Client: An arginine juts from the first strand of my target, an RNA-guided endonuclease of the InsQ/TnpB family from Cyanophyceae, and both a strand and a helix of my 79-residue minibinder meet it.

The target sequence is: MLLGFRTQLILNRKQTTLAAQHAGVARHAYNWGLEVCRQALENQQKLPTAIDLHKRLVAEVKKEHRWYYQVSKCAPQHALRNLEQALKRWRGGLGKFPRFKRKGVRDSFYLEGSIRTSGNRIKVPIFGWLRCAELLPVTTPKNVVVSLRA

The starting binder is: QRIYIFYLPEDDDDTPDEVRDYLNNNKPRFVEFFKDFLDDDDDDDDDDDGVDELIYFLSQFPAIQPVIIEFLRSNGLIQ

In silico complex, binder last:
């Protein structure tokens, strides 16, 4: 049993750009969804679910922001699920009302799917094989979070 | 850049009690892992973004979610 393991990524220039694009999409989706939810609350309407927000994002937002299509669907989808969880915690009295995310502050994104490891490398969707600073456990990971922090 | 790699407890691997014991027997490692995952870099990080991400992730593992939340609270990592 391992639960979790953190290490440093060693990204080339193209991978660094792609990671920044993923984090930007995740942040944009979260902030867009939060604004939709804030307006629903202001108008005394029920909050949309993460599924409702995702359908609306595909229908309305991705068409105007074509860079959404350059990244994994996991990034915006999990950003909207994080927003839904934040609102649930807020309604339950366990958390503050969600705040808009700022560029460069805790920029991260989520990937899941076919993830494999070999030595100091991890294969993730969209990116392929990524180099890590350390040897990785031989067990099969479920998912990863990539943070843009140094 | 950092990568946080999460490993799923398999159906036949770990009970909530086994997860609790493993966390407590490896306390410094997991306190550091979660502290790093939850930690923010400036004063504007008074919101719960890292906590919300972790709670959502753990919601996919409802058998161990309370155990990990208990660990986080008992070590002062969340409220």
């Amino acid at each position: 049993m391992l639960l979790g393991f953190r290490t440093q990524l060693i990204l080339n220039r193209k991978q660094t750009t792609l990671a920044a694009q993923h984090a930007g999409v995740a942040r944009h989706a979260y902030n867009w969804g939060l604004e939709v939810c804030r307006q629903a609350l202001e108008n005394q309407q029920k909050l949309p679910t993460a599924i409702d927000l995702h359908k609306r994002l595909v229908a309305e937002v991705k068409k105007e922001h074509r860079w959404y299509y350059q990244v994994s669907k996991c990034a915006p989808q999990h950003a909207l699920r994080n927003l839904e969880q934040a609102l649930k915690r807020w309604r339950g009295g366990l958390g503050k009302f969600p705040r808009f995310k700022r560029k460069g502050v805790r920029d991260s994104f989520y990937l899941e799917g076919s993830i494999r490891t070999s030595g100091n490398r991890i294969k993730v969707p969209i990116f392929g094989w990524l180099r890590c600073a350390e040897l990785l456990p031989v067990t099969t990971p479920k998912n990863v979070v990539v943070s843009l922090r140094a | 850049q950092r990568i946080y790699i999460f490993y799923l407890p398999e159906d036949d691997d770990d009970t909530p009690d086994e997860v609790r014991d493993y966390l407590n027997n490896n306390k410094p490692r997991f306190v550091e892992f979660f502290k790093d995952f939850l930690d923010d870099d400036d004063d504007d990080d008074d919101d719960d973004d890292g906590v919300d991400e972790l709670i959502y992730f753990l919601s996919q593992f409802p058998a161990i979610q309370p155990v990990i939340i208990e660990f986080l609270r008992s070590n002062g990592l969340i409220q």

Consultant: That is target R6. Your strand pairs with two target strands, while the first helix reaches R6 through E32, F33 and D36. Every structure and outcome here is a computed prediction, not a measurement.

Client: Binder F30, in that helix, rests against target L3. With F30D, would you predict a stronger or weaker binder?

Consultant: Far weaker, with no reliable pose predicted. A charge is probably costly at this hydrophobic contact. We keep the starting design.

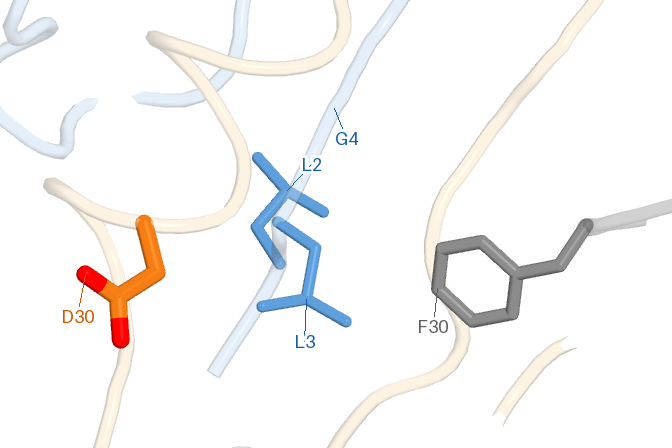
F30D laid onto the earlier pose, with the old side chain gray, the new one orange and target L2, L3 and G4 blue. Throughout, dashed lines are the polar contacts of just the one model drawn; the discussion ignores those that don't recur across predictions.

Client: Binder loop residue D40 grazes target R106. Is D40Q bad news for predicted binding?

Consultant: No, it's neutral news. Q40 finds no steady partner, so this charge seems dispensable. The swap isn't kept.

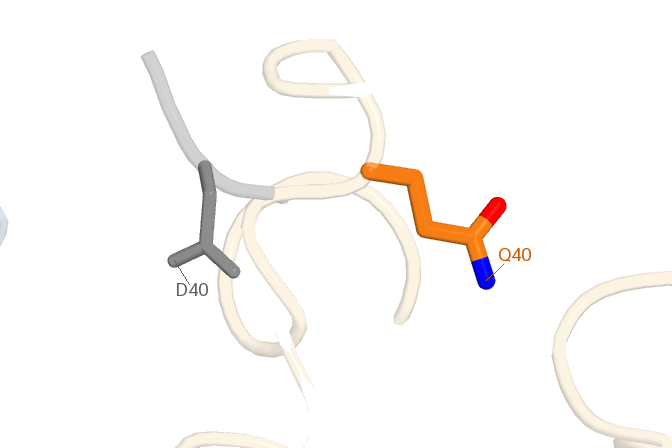
D40Q, with no target residue close enough to draw.

Client: Binder F6 pairs its backbone with target K142 and N143. Binder Y22 touches target M1 and L2, hydrogen-bonding to M1's backbone. Is modelled binding diminished in the F6Y/Y22Q mutant?

Consultant: Yes, greatly. No dependable pose emerges, so contacts can't tell us which swap is responsible. We drop this mutant.

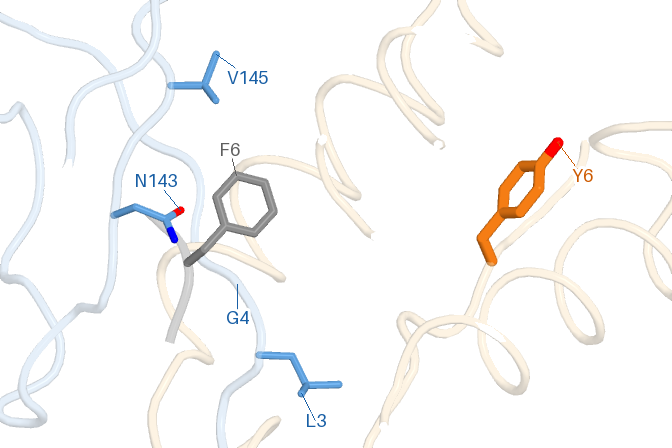
F6Y laid onto the earlier pose, near target L3, G4, N143 and V145.

Client: If we make F6Y alone, at that same strand position, do we lose predicted affinity?

Consultant: No, we gain it, and this becomes the best design so far. The strand slides by two residues. Binder Y6 now pairs with target V145, touches R6 and S147, and hydrogen-bonds to R149, while binder I3 replaces Q1 beside target L9. The new hydroxyl may favor this register. The result also implicates Y22Q in the previous loss.

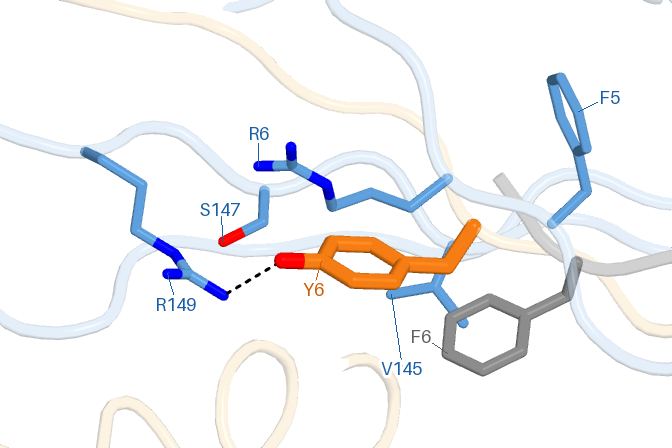
F6Y in the new pose, beside target R6, V145, S147 and R149.

Client: Binder I5 now pairs with target T7 and nestles among L9, I122, V144 and V146. Is the I5P mutant predicted to be the better binder?

Consultant: No, far worse, without a credible pose. Proline lacks the backbone NH needed for pairing and probably disrupts the strand. I5 stays.

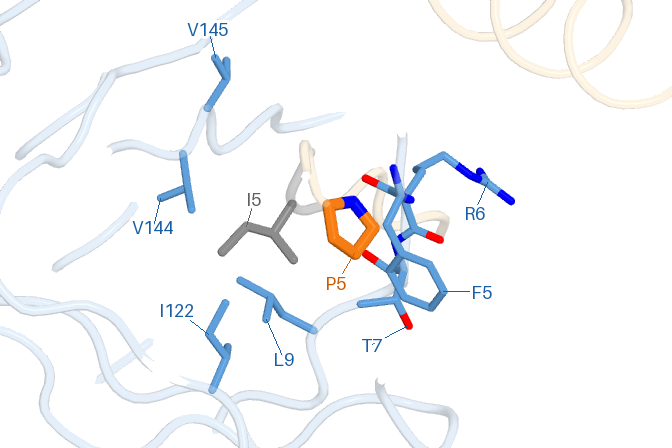
I5P laid onto the earlier pose, among target T7, L9, I122 and V144.

Client: Binder Y7 pairs with target F5 and touches I122, T139, P141 and V144. In the binder's second helix, Y56 hydrogen-bonds to target H78 and touches R81, N82, Q85 and Y110. What does Y7A/Y56V do?

Consultant: Predicted binding becomes stronger, and both swaps carry forward. A7 keeps the pairing and touches target F5 and P141, while V56 meets target R81 and Q85. Smaller side chains may let the binder settle better, though neither swap can take sole credit.

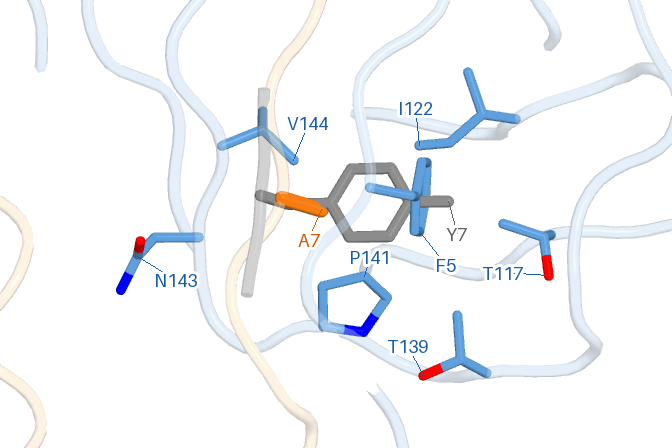
Y7A beside target F5, I122, T139, P141 and V144.

Client: Binder I5 fills its hydrophobic pocket, and Y22 touches target M1 and L3, still bonding to M1's backbone. Would you expect I5Y/Y22M to bind more strongly or weakly?

Consultant: Far more weakly in the prediction, so neither is kept. Y5 stays paired and reaches target C132 but loses V146; M22 retains only target L3. Pocket crowding or the lost hydrogen bond could be responsible.

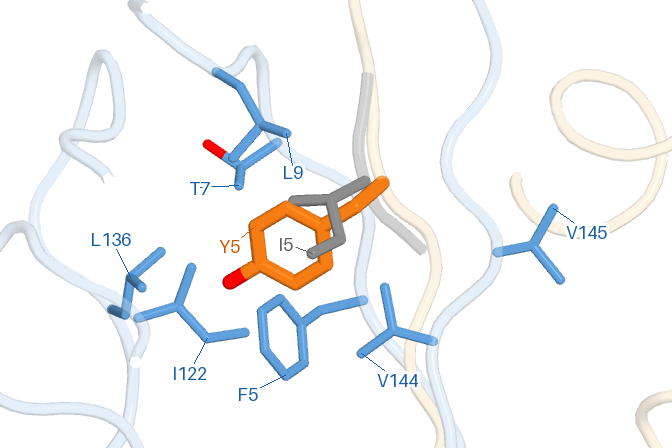
I5Y among target T7, L9, I122, L136 and V144.

Client: Binder L8 skims target G4, P141 and N143, and binder D36 forms a salt bridge with target R6. Is L8Y/D36L bad news?

Consultant: Yes, predicted binding suffers, and we discard both. Y8 reaches target L3, and L36 lies against R6 without the salt bridge. Losing that charge pair is a plausible cause, though it isn't isolated.

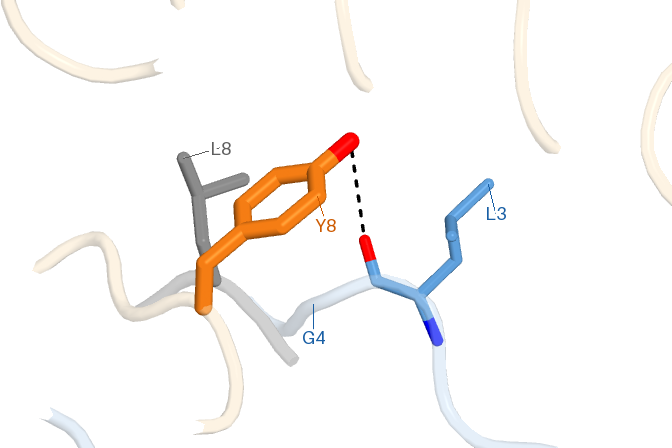
L8Y beside target L3 and G4.

Client: Binder loop residue D11 only brushes target K142. Is computed binding diminished in the D11L mutant?

Consultant: Yes, sharply, so D11 stays. L11 settles against target M1, while binder D14 loses its packing there and binder E10 loses target T140. The leucine may pull the loop out of position.

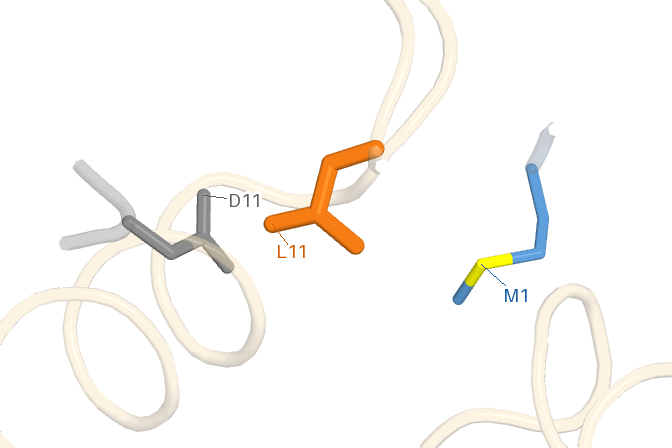
D11L in the new pose, beside target M1.

Client: Binder Q1 has glancing contact with target T16, L148 and R149, while binder Y22 holds target M1 and L3. With Q1G/Y22Q, do we lose affinity?

Consultant: Yes, predicted affinity falls steeply, and neither is kept. The pose shifts, G1 hardly reaches the target, and Q22 has no stable partner. Every mutant replacing Y22 has fared badly, suggesting its ring matters, although each carries a second swap.

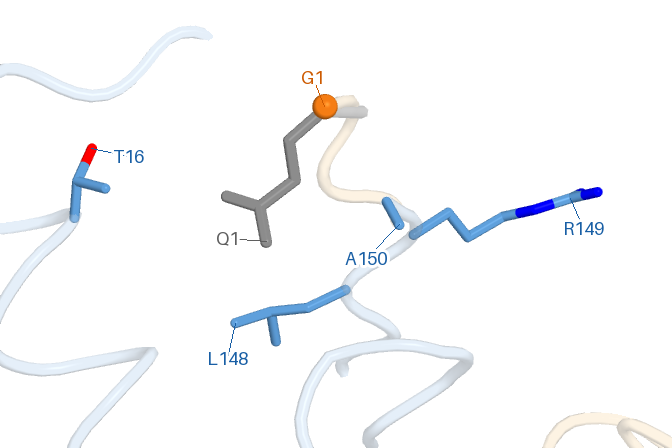
Q1G near target T16, L148, R149 and A150.

Client: Binder E18 grazes target M1, and binder F30 leans on target L3. Is E18L/F30L predicted to bind better?

Consultant: No, comparably, so it isn't adopted. L18 remains marginal and L30 keeps the L3 contact. Given the aspartate result, position 30 seems to need a hydrophobic side chain, but not necessarily a ring.

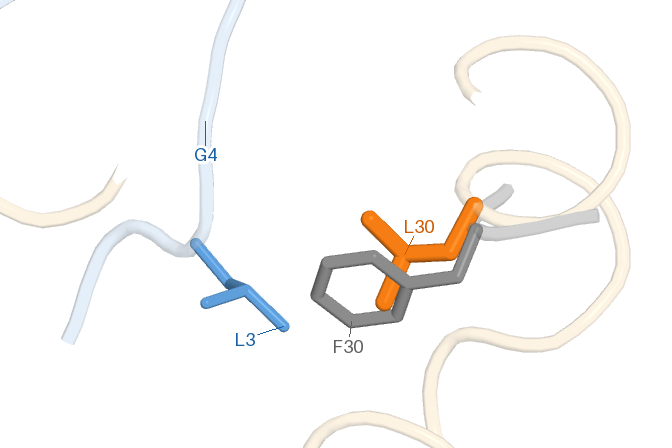
F30L beside target L3 and G4.

Client: Binder R2 bonds to the backbones of target R149 and A150, and binder V56 touches target R81 and Q85. What follows from R2D/V56W?

Consultant: Modelled binding becomes much weaker, so we drop both. D2 trades the A150 bond for one to target Q8. W56 hydrogen-bonds to target H78 and touches R81 and N82. Bulk at 56 may be unwelcome, consistent with the valine mutant, but the charge reversal could also be responsible.

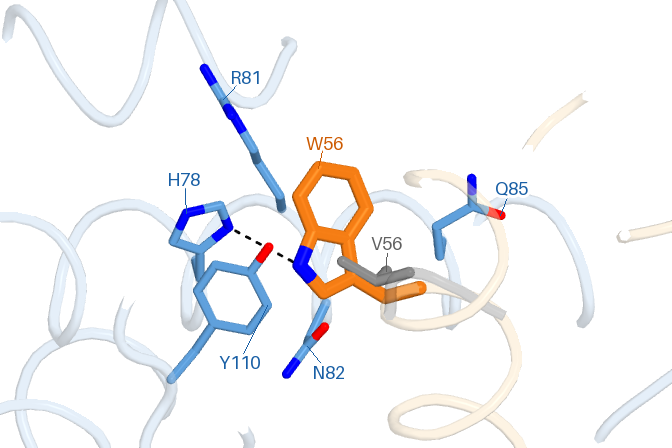
V56W among target H78, R81, N82, Q85 and Y110.

Client: Binder P9, ending the strand, touches target L2, and binder V51 touches target R89. Would you call P9V/V51T stronger or weaker?

Consultant: Stronger by prediction, making it the best design so far. V9 pairs with target L3 and touches T139 and P141, while T51 stays against R89. Binder E10 also gains a salt bridge to target K142. Valine's backbone NH probably extends the strand pairing, though T51 may contribute.

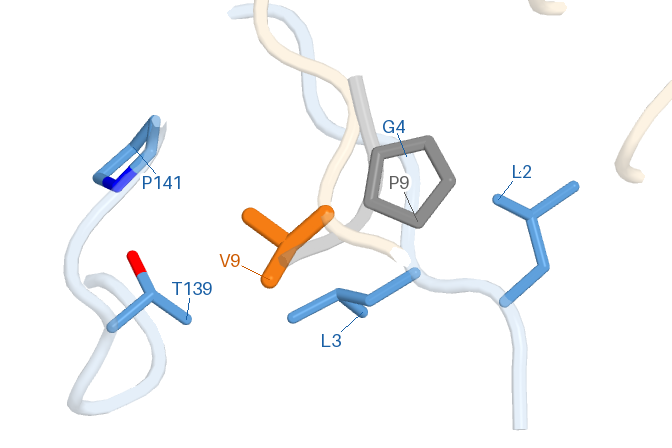
P9V near target L2, L3, T139 and P141.

Client: Binder D49, in the acidic loop, lightly touches target R106. Is D49E bad news?

Consultant: No, the prediction is neutral, and D49 stays. E49 forms a salt bridge with target K101 and others appear nearby, but binder E10 loses its own. Such exposed charge pairs may add little overall.

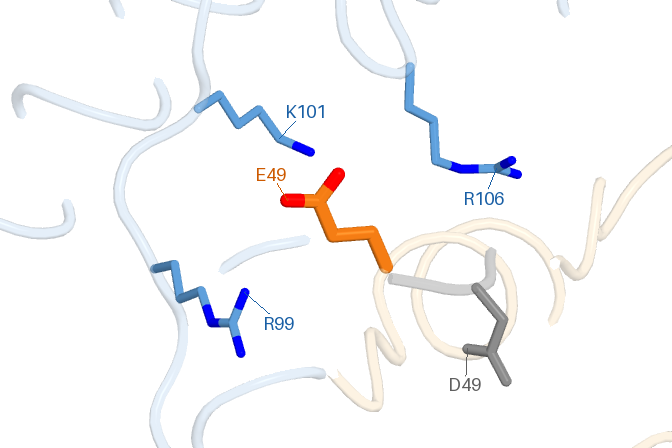
D49E in the new pose, near target R99, K101 and R106.

Client: Binder V9 sits against target T139 and P141, and binder F37 against target V145. Is predicted binding diminished in V9F/F37Y?

Consultant: Yes, diminished, so neither is kept. F9 stays paired and spreads across target L2 through F5 but loses P141, while Y37 keeps V145. Binder E10's salt bridge and D11's bond to target M1 disappear. The larger ring may disturb that loop, though Y37 can't be cleared.

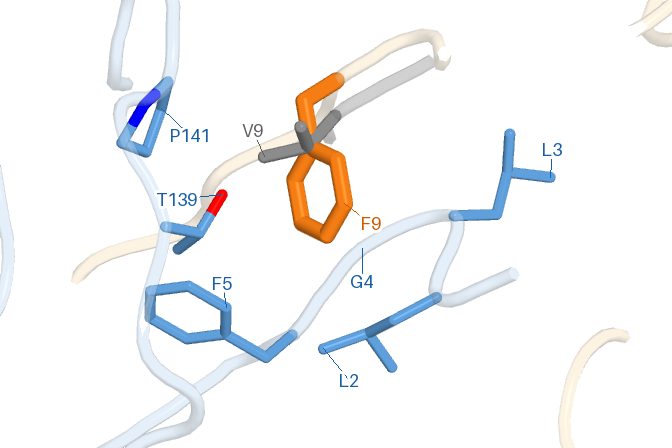
V9F among target L2, L3, G4, F5, T139 and P141.

Client: Binder Q1 skims target L148 and R149, and binder D36 has its salt bridge to target R6. If we make Q1Y/D36E, do we lose affinity?

Consultant: Yes, computed affinity falls, and we keep neither. Y1 rests on target L148 and A150, and E36 preserves the bridge. Some contacts elsewhere vanish, including binder R2's bond to A150, but they don't clearly explain the drop.

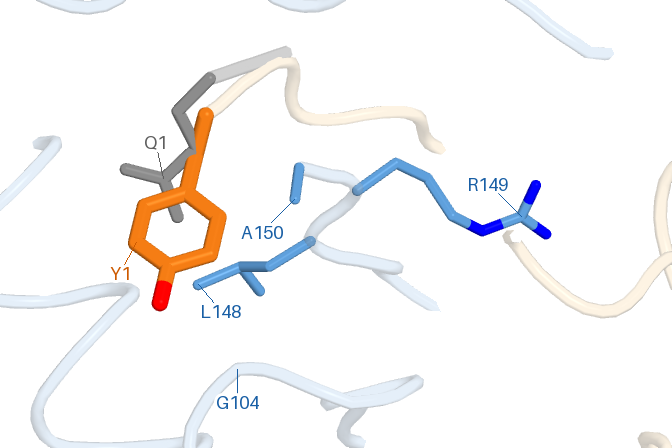
Q1Y near target G104, L148, R149 and A150.

Client: Binder I3 lies against target L9, L11 and L148. Binder D52 touches target Q85 and A86 and forms a salt bridge with R89. Is I3V/D52N predicted to be better?

Consultant: No, comparable, so it isn't adopted. V3 keeps the same partners. N52 loses the bridge, while binder D49 and E53 gain bridges to target K101, perhaps compensating.

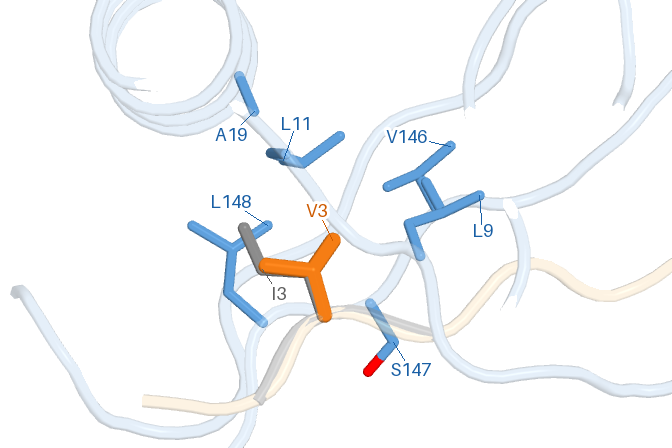
I3V among target L9, L11, V146 and L148.

Client: Which design comes out best overall?

Consultant: The F6Y/Y7A/P9V/V51T/Y56V mutant, predicted to bind far better than the start, with a confidently modelled interface.

Its sequence is: QRIYIYALVEDDDDTPDEVRDYLNNNKPRFVEFFKDFLDDDDDDDDDDDGTDELIVFLSQFPAIQPVIIEFLRSNGLIQ

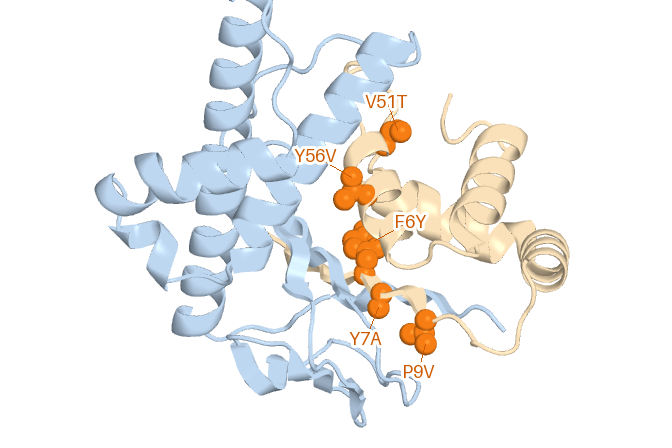
The final complex, with the target pale blue, the binder pale orange and the changed side chains as orange spheres.

Client: So what does this target want from a binder?

Consultant: The predictions favor a strand paired with target L3 through L9 on one side and V145 through R149 on the other. Along that binder strand, they favor isoleucine or valine at 3, isoleucine at 5 for the hydrophobic pocket, and tyrosine at 6 reaching target R149. Compact side chains look preferable at 7 and 9, and at 56 in the second helix, though that evidence comes from paired swaps.

Around the target's N-terminus, they favor binder D11, Y22 and a hydrophobic residue at 30, with D36 facing target R6. They argue against proline within the paired strand, aspartate at 30, leucine at 11 and, less certainly, large rings at 5, 9 or 56. Extra salt bridges around the acidic loop bring no clear predicted gain.